Student: How does a binder grip a surface where greasy side chains on exposed strands sit beside arginines and an aspartate? The nonpolar groups need covering, while the charges need partners or water. The target is a putative acetyltransferase from Actinomycetes.

Target sequence: MTIIRPVRPGDLPELLALIADHASYERAAPPPPGLGERLAPALFADPPKLRCLVADDAGTLAGYATWTRDFATWTGRPYTHLDCLYLAATHRGQGLGTRLLDAVRAATGDDDLQWQTPTWNTDAQRFYERQGARPAPKIRYTLPR

Starting minibinder, 80 residues: MSEEEKEKLKYQKAFIKYFKNFIKKSGMNDKEELMKQYDIDLEFFIPVNISSDVLFDIEEFKEEVYEEVEKVVDEFLEEN

The predicted pose of the binder on its target:
């Protein structure tokens, strides 16, 4: 039985491997050097800068989700930004994605939950829409330093 | 055993296996700290992992898990 639980410091090596697999799945560049050294303080500070749940299959991580809390000017209310939601290929199609998303929703109270997925990732889009999420098209801009 | 009891045992075994792995990896060596973390972890586990429509008694579930986890913690501390 796979359980959903908060991330622990001892998870970091396996979490980093999942993050690398997630980046590959999304056709993104591999994680940069030093990612673990930057994530550890963000995840394990009190309070954390980045929140994280993991899916734990008998001591092996099968997935993870990360989020931050943000604030919306036009509503005057906080909301939750879901940054990552990922399952290992071996654990897809078994309802675990729904369980992980529901766990994030339970952990974030009354916040709206918002995220993005690449336009080419139609499998993720179908999954999210089955959960009741509504798409809204936007262009993401980055102004590099 | 009943389907209700089988379902309860499945959840109990999953949590206990998780907590055994946690003890080994945590570096914690104090019973009070470990049992405090047990309380925190179980409070998260129940609403997140256990279906809201289960038929077994949640208080009985907790009591049985507590007994086993306390034993596991005591044995770990005696060995280390």
């Amino acid at each position: 039985m796979t359980i959903i639980r908060p991330v622990r410091p001892g998870d970091l090596p396996e979490l980093l491997a999942l993050i690398a697999d997630h980046a590959s799945y999304e056709r993104a560049a591999p994680p940069p050097p030093g990612l673990g050294e930057r994530l550890a303080p963000a995840l394990f500070a009190d309070p954390p800068k980045l929140r994280c749940l993991v899916a734990d299959d008998a001591g092996t991580l099968a997935g993870y989700a990360t989020w931050t809390r943000d604030f919306a000017t036009w509503t005057g209310r906080p909301y939750t930004h879901l940054d990552c939601l990922y399952l290992a290929a071996t654990h897809r199609g078994q309802g675990l994605g729904t369980r992980l998303l529901d766990a994030v929703r339970a952990a974030t109270g009354d916040d709206d939950l918002q995220w993005q997925t690449p336009t080419w990732n139609t499998d993720a889009q179908r999954f999210y829409e089955r959960q009741g999420a509504r798409p809204a098209p936007k262009i993401r801009y980055t102004l590099p330093r | 055993m009943s389907e209700e009891e089988k379902e309860k045992l499945k959840y109990q075994k999953a949590f206990i296996k998780y907590f055994k792995n946690f003890i080994k990896k945590s570096g914690m060596n104090d019973k009070e700290e470990l049992m405090k973390q047990y309380d925190i972890d179980l409070e998260f586990f129940i609403p997140v992992n256990i279906s809201s429509d289960v038929l077994f008694d949640i208080e009985e579930f907790k009591e049985e898990v507590y007994e086993e986890v306390e034993k596991v913690v005591d044995e770990f501390l005696e060995e280390n």

Tutor: Two binder helices share that job. On the first, Y11 and A14 cover target M1, Y18 lies against target I3 and R5, and F22 meets target R8. On the second, D41 pairs with target R8, while F44, F45, V48 and N49 line the strands. Every structure and binding effect here comes from computation, not measurement.

Student: Can Y18N/Q37T/L42I be regarded as beneficial for engaging the target?

Tutor: No, it is predicted to be inconsequential, so the parent sequence stays. The smaller N18 gives up target R5 but keeps I3 and the hydrogen bond to R8, adding another to D56. Those changes may offset each other. Binder T37 and I42 make no lasting contact.

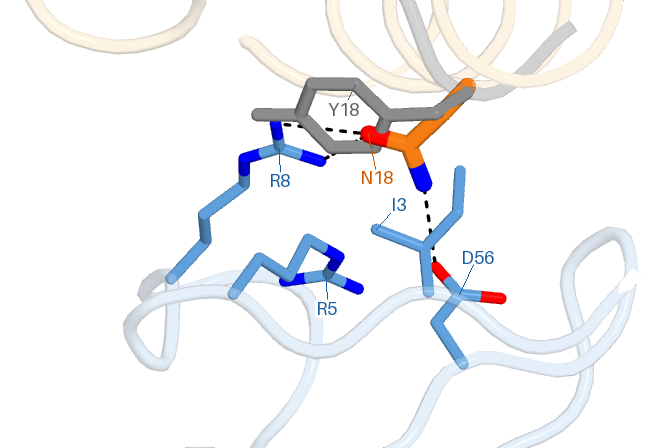
Y18N near target I3, R5, R8 and D56, with the old side chain gray, the new one orange and target residues blue. The close-ups each come from a single predicted structure, whose polar contacts are dashed; a bond that most other predictions lack is treated as absent in the text.

Student: Does M28K/Q37T make this a weaker binder?

Tutor: Yes, weaker in the prediction. Binder position 28 is in a loop that stays off the target, and position 37 only grazes target R8 with either side chain. The contacts don't explain the loss.

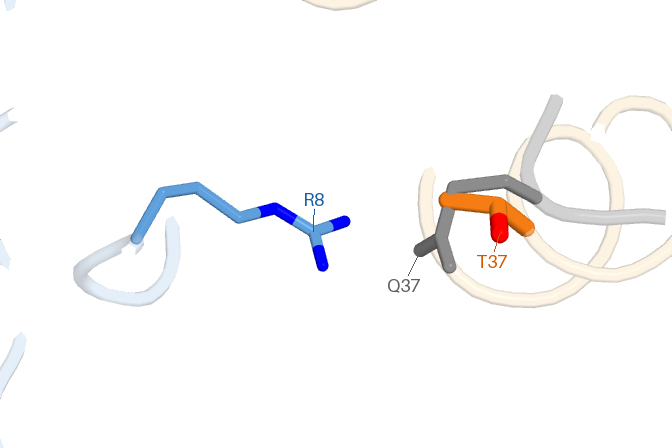
Q37T beside target R8.

Student: Is binding better after F22Y, or not?

Tutor: Not better; modelled binding is essentially unchanged. Either ring rests against target R8, and the added hydroxyl finds no evident partner.

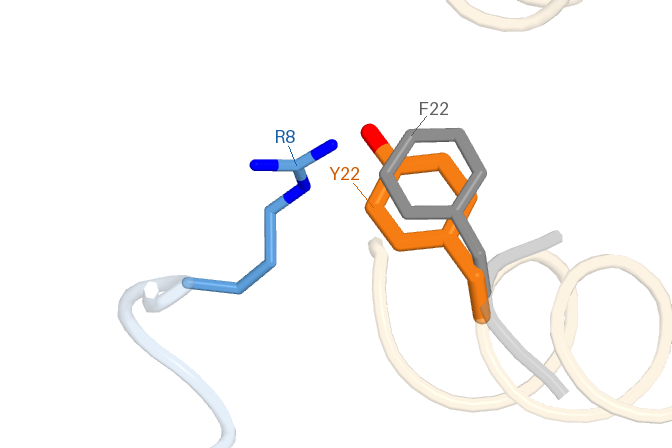
F22Y beside target R8.

Student: Is Y11R/D41G/F44Q stronger or weaker than the parent sequence?

Tutor: Far weaker, by prediction, with no reliable placement on the target. It removes the ring on target M1, the salt bridge to R8, and the ring covering R5, P6 and L53. Any of these losses could matter.

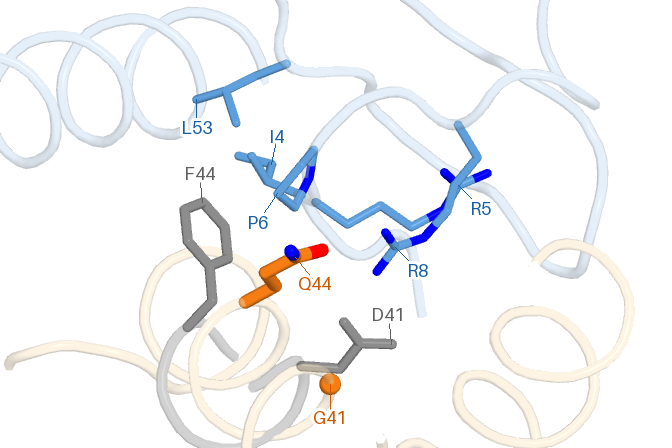
F44Q and D41G laid onto the earlier pose, near target R5, P6, R8 and L53.

Student: After Y18F/F22V/N49G, does it bind more or less avidly?

Tutor: Much less avidly, the model suggests, and its position becomes uncertain. F18 lacks the hydroxyl that bonded to target R8, and V22 is smaller than the ring it replaces. G49 loses the amide that bonded to target R99 and the I4 backbone; glycine also tends to loosen helices.

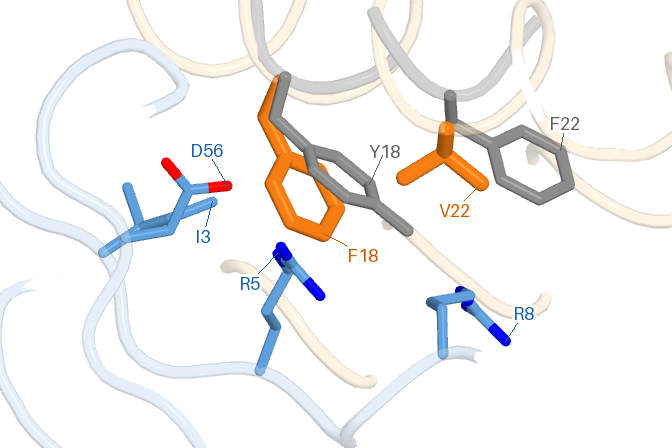
Y18F and F22V laid onto the earlier pose, near target I3, R5, R8 and D56.

Student: Would Y18E/F22L be beneficial?

Tutor: No, it is predicted to be severely detrimental, leaving no dependable pose. Glutamate might seem suited to target R5 and R8, but both binder rings beside those arginines disappear together, and their effects can't be separated.

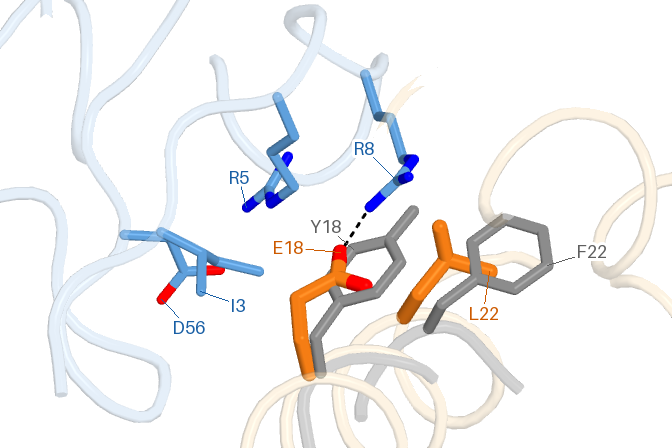
Y18E and F22L near target I3, R5, R8 and D56.

Student: Does Y18M alone weaken binding?

Tutor: Not weaker; stronger, in fact, as computed, and it becomes the parent sequence. M18 keeps the packing on target I3 and R5 but drops the hydrogen bond to R8. Binder A14 now reaches target I3, and binder K10 reaches target M1. Flexible methionine may let the helix settle more closely.

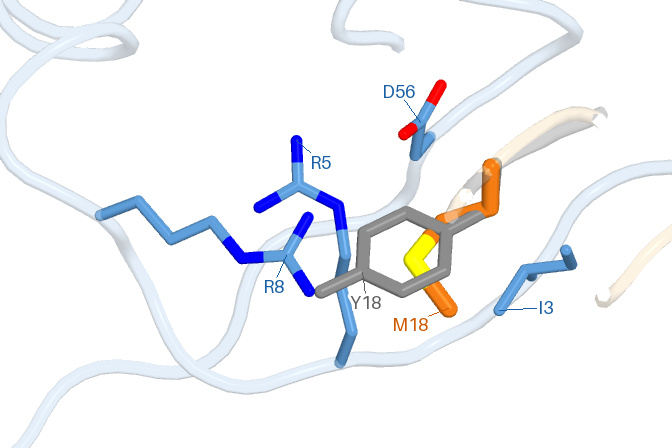
Y18M near target I3, R5, R8 and D56.

Student: Is binding better after F15Y?

Tutor: No, predicted binding is far worse. Both rings merely brush target I3, so the contacts offer no explanation. Perhaps the hydroxyl disturbs packing between the binder's own helices.

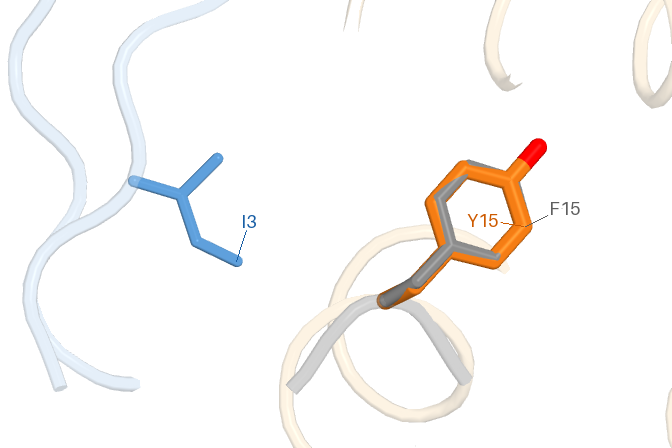
F15Y beside target I3.

Student: Is M18W/F22D/F44Y stronger or weaker than the parent sequence?

Tutor: Far weaker in the model, which cannot place it convincingly. Tryptophan adds bulk over target I3 and R5, aspartate replaces the ring on R8, and tyrosine brings a hydroxyl toward nonpolar P6 and L53. No single culprit is established.

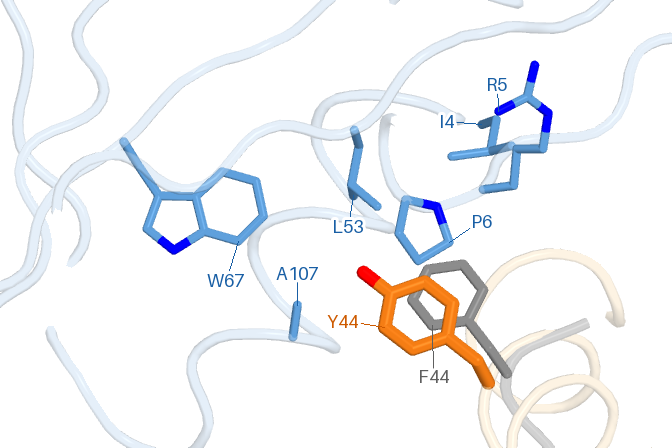
F44Y among target I4, R5, P6, L53, W67 and A107.

Student: After F15R/F22Y/F44Y, is binding more or less avid?

Tutor: Much less avid, computationally, again without a settled pose. F22Y was harmless alone, so suspicion falls on the other two substitutions. Binder R15 puts a charge where even a hydroxyl was costly, and Y44 alters the ring over target P6 and L53.

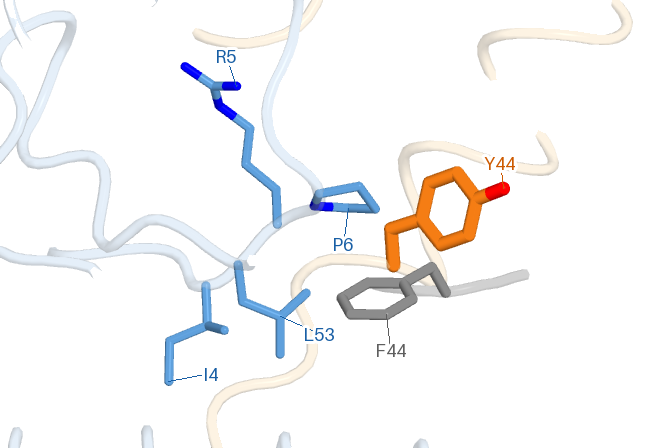
F44Y laid onto the earlier pose, near target I4, R5, P6 and L53.

Student: Can Y11F/F45M/N49L be considered beneficial?

Tutor: No, it is expected to be highly detrimental, and no trustworthy pose emerges. The side chains facing target M1 and I3 remain hydrophobic, but L49 cannot bond to target R99 or the I4 backbone. Leaving those groups unpaired is one plausible cost.

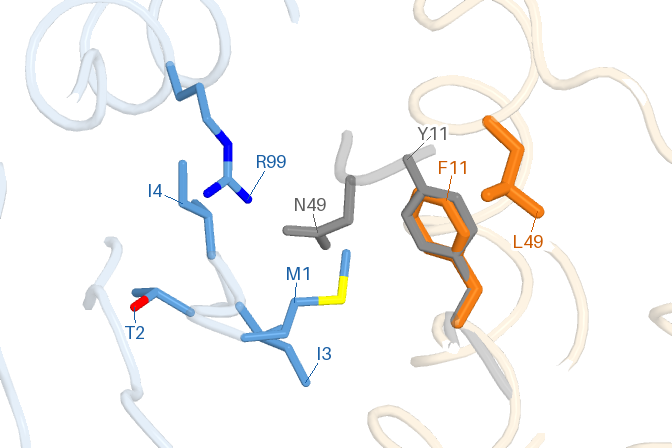
N49L and Y11F laid onto the earlier pose, near target M1, I3, I4 and R99.

Student: Does K10D/A14I/F22V make it a weaker binder?

Tutor: Yes, a weaker one by prediction. D10 lets go of target M1, while I14 still covers M1 and I3, and V22 touches R5 and R8. Binder K17 leaves target A58, and binder K25 gains a salt bridge to target E14. New contacts evidently don't guarantee a net gain.

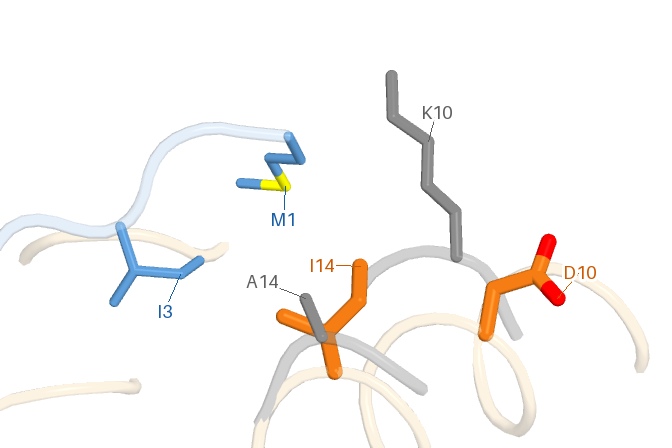
A14I and K10D near target M1 and I3.

Student: Is binding better after F15R/D41N/F44Y, or not?

Tutor: It's far worse as modelled, with no credible placement. Neutral N41 cannot form the salt bridge to target R8. However, F15R and F44Y already appeared together in a large loss, so this step says little about D41 itself.

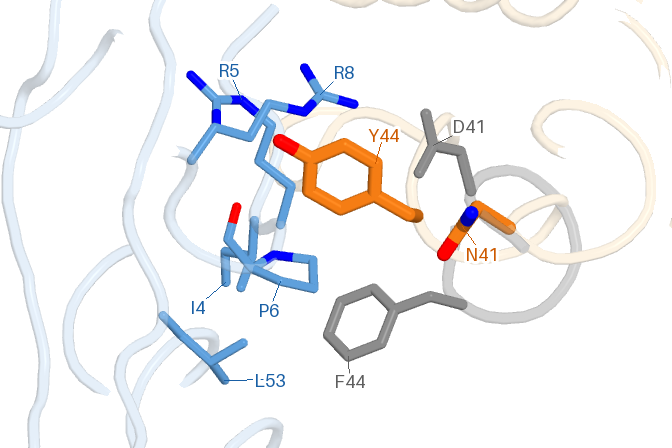
F44Y and D41N laid onto the earlier pose, near target R5, P6, R8 and L53.

Student: With M18 in place, is F22Y stronger or weaker than the parent sequence?

Tutor: Neither; it is predicted to be about on par. The ring still lies against target R8, so the hydroxyl is tolerated in both backgrounds. F22 stays.

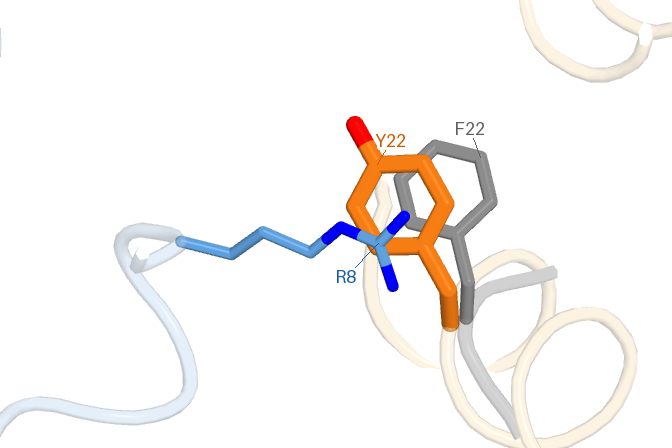
F22Y next to target R8.

Student: After F22L/F44I, does it bind more or less avidly?

Tutor: Far less avidly, the prediction indicates. L22 retains target R8 and adds R5, but I44 touches only P6, losing R5 and L53. Short, branched isoleucine probably cannot span the patch that phenylalanine covers, though L22 may share the blame.

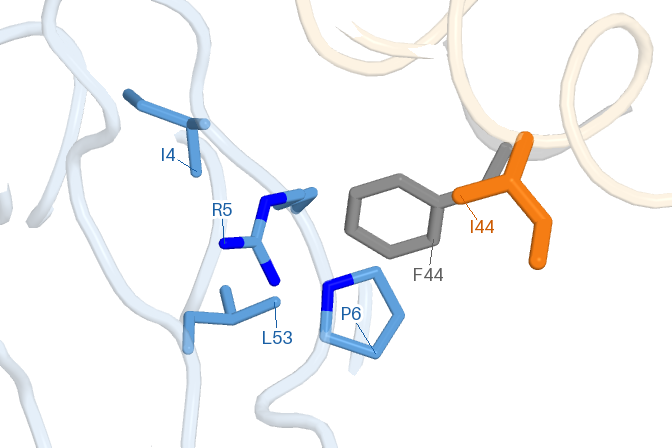
F44I near target I4, R5, P6 and L53.

Student: Can E7D/M18D/N21R be regarded as beneficial?

Tutor: Yes, it is predicted to be beneficial, and all three substitutions enter the parent sequence. D18 still touches target I3 and forms salt bridges with both R5 and R8, which may outweigh the like charge of nearby target D56. R21 lies along target A58 and G59, which asparagine only skimmed. Binder D7 makes no lasting contact, while binder A14 leaves target I3 and binder K17 leaves target A58.

Charge alone is not a sufficient explanation, since Y18E/F22L fared badly. Aspartate's shorter reach or the different neighbours could matter, and no substitution here is isolated.

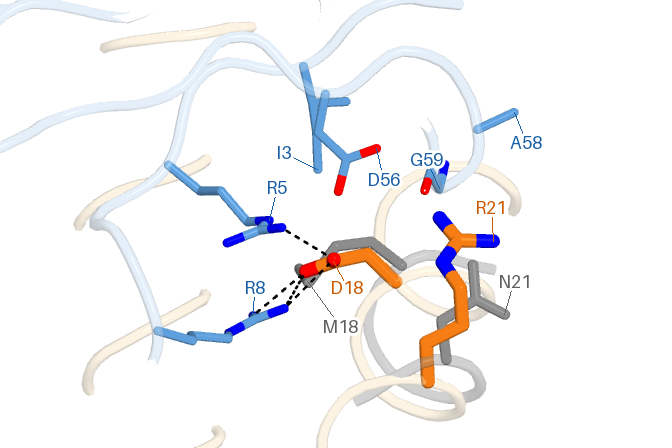
M18D and N21R near target I3, R5, R8, D56, A58 and G59.

Student: Does F22H/D39R make this binder weaker?

Tutor: Not weaker; it is computed to be stronger, and both substitutions carry forward. H22 keeps a flat ring against target R8 and adds a hydrogen bond to it. That is an appealing explanation, but binder R39, though it stays off the target, could contribute through the helix or the overall charge.

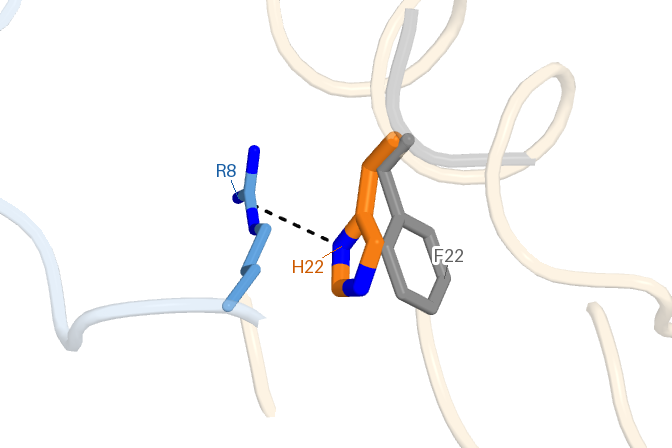
F22H beside target R8.

Student: Is binding better after K24E/L34F/F45I, or not?

Tutor: Not better; the prediction is worse. I45 leaves target I3 for R5 and P6, while binder F15 moves onto I3 and binder F44 reaches target A103 and A107. Target R8 loses its hydrogen bond from H22 and its salt bridge from D41, and binder K10 leaves target M1. The smaller I45 may drive this rearrangement, though E24 and F34, both off the target, could act indirectly.

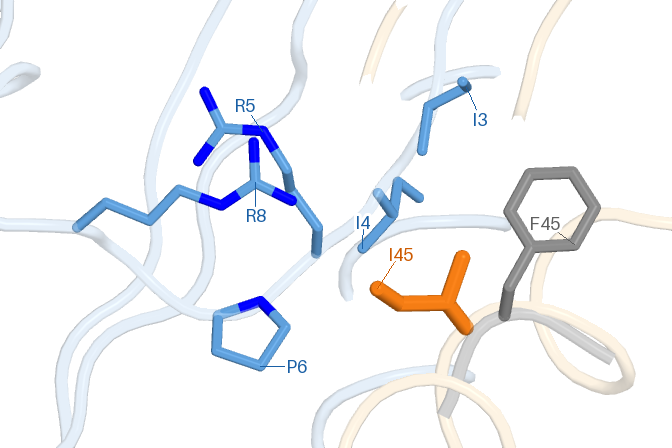
F45I near target I3, I4, R5, P6 and R8.

Student: Is A14G/R21Y/H22R stronger or weaker than the parent sequence?

Tutor: Far weaker in the prediction, and the binder shifts. G14 loses target M1, Y21 sits on target R8 and P9 instead of A58 and G59, and R22 only grazes target P6. Binder D18 loses its packing on target I3 and its salt bridge to R5. Repulsion between binder R22 and the target's arginines may contribute, as may glycine in the helix.

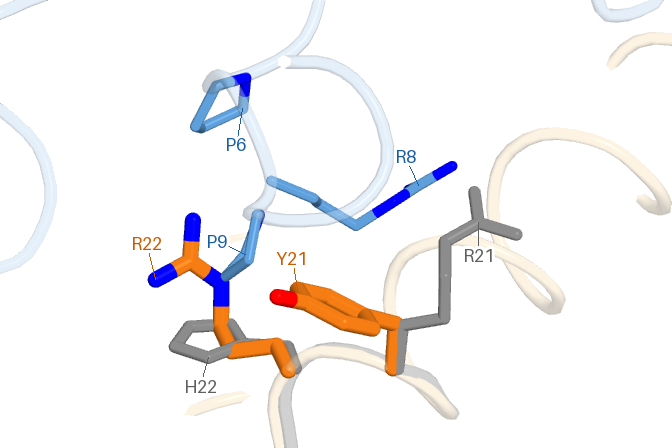
R21Y and H22R near target P6, R8 and P9, with the old binder laid onto the new pose.

Student: Which design comes out best overall?

Tutor: The one carrying E7D/Y18D/N21R/F22H/D39R. It is predicted to bind far better than the start, with a confidently modelled interface.

Final sequence: MSEEEKDKLKYQKAFIKDFKRHIKKSGMNDKEELMKQYRIDLEFFIPVNISSDVLFDIEEFKEEVYEEVEKVVDEFLEEN

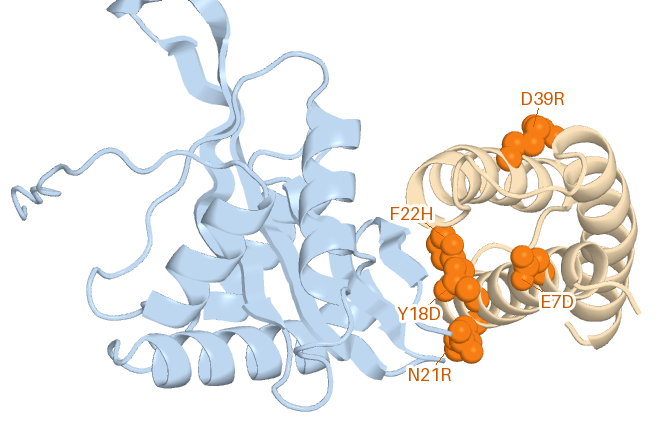
The final complex, with the target pale blue, the binder pale orange and side chains that differ from the start as orange spheres.

Student: So what does this target want from a binder?

Tutor: The predictions favor nonpolar cover on the strands, with polar partners around it. That means binder F44 over target R5, P6 and L53, F45 on I3, V48 on I4, and K10, Y11 and A14 around M1. Binder N49 supplies an amide for target R99 and the I4 backbone.

At the target's arginines, the favored arrangement is binder D18 bridging R5 and R8, D41 pairing with R8, and H22 offering R8 a ring and a hydrogen bond. Methionine also serves at binder position 18, and binder R21 covers target A58 and G59.

The predictions argue against adding polarity at binder F15, despite its slight contact. Designs that replace F44, F45, D41 or N49, or put a charge at position 22, also fare worse, although those substitutions always come with others, so their individual costs remain uncertain.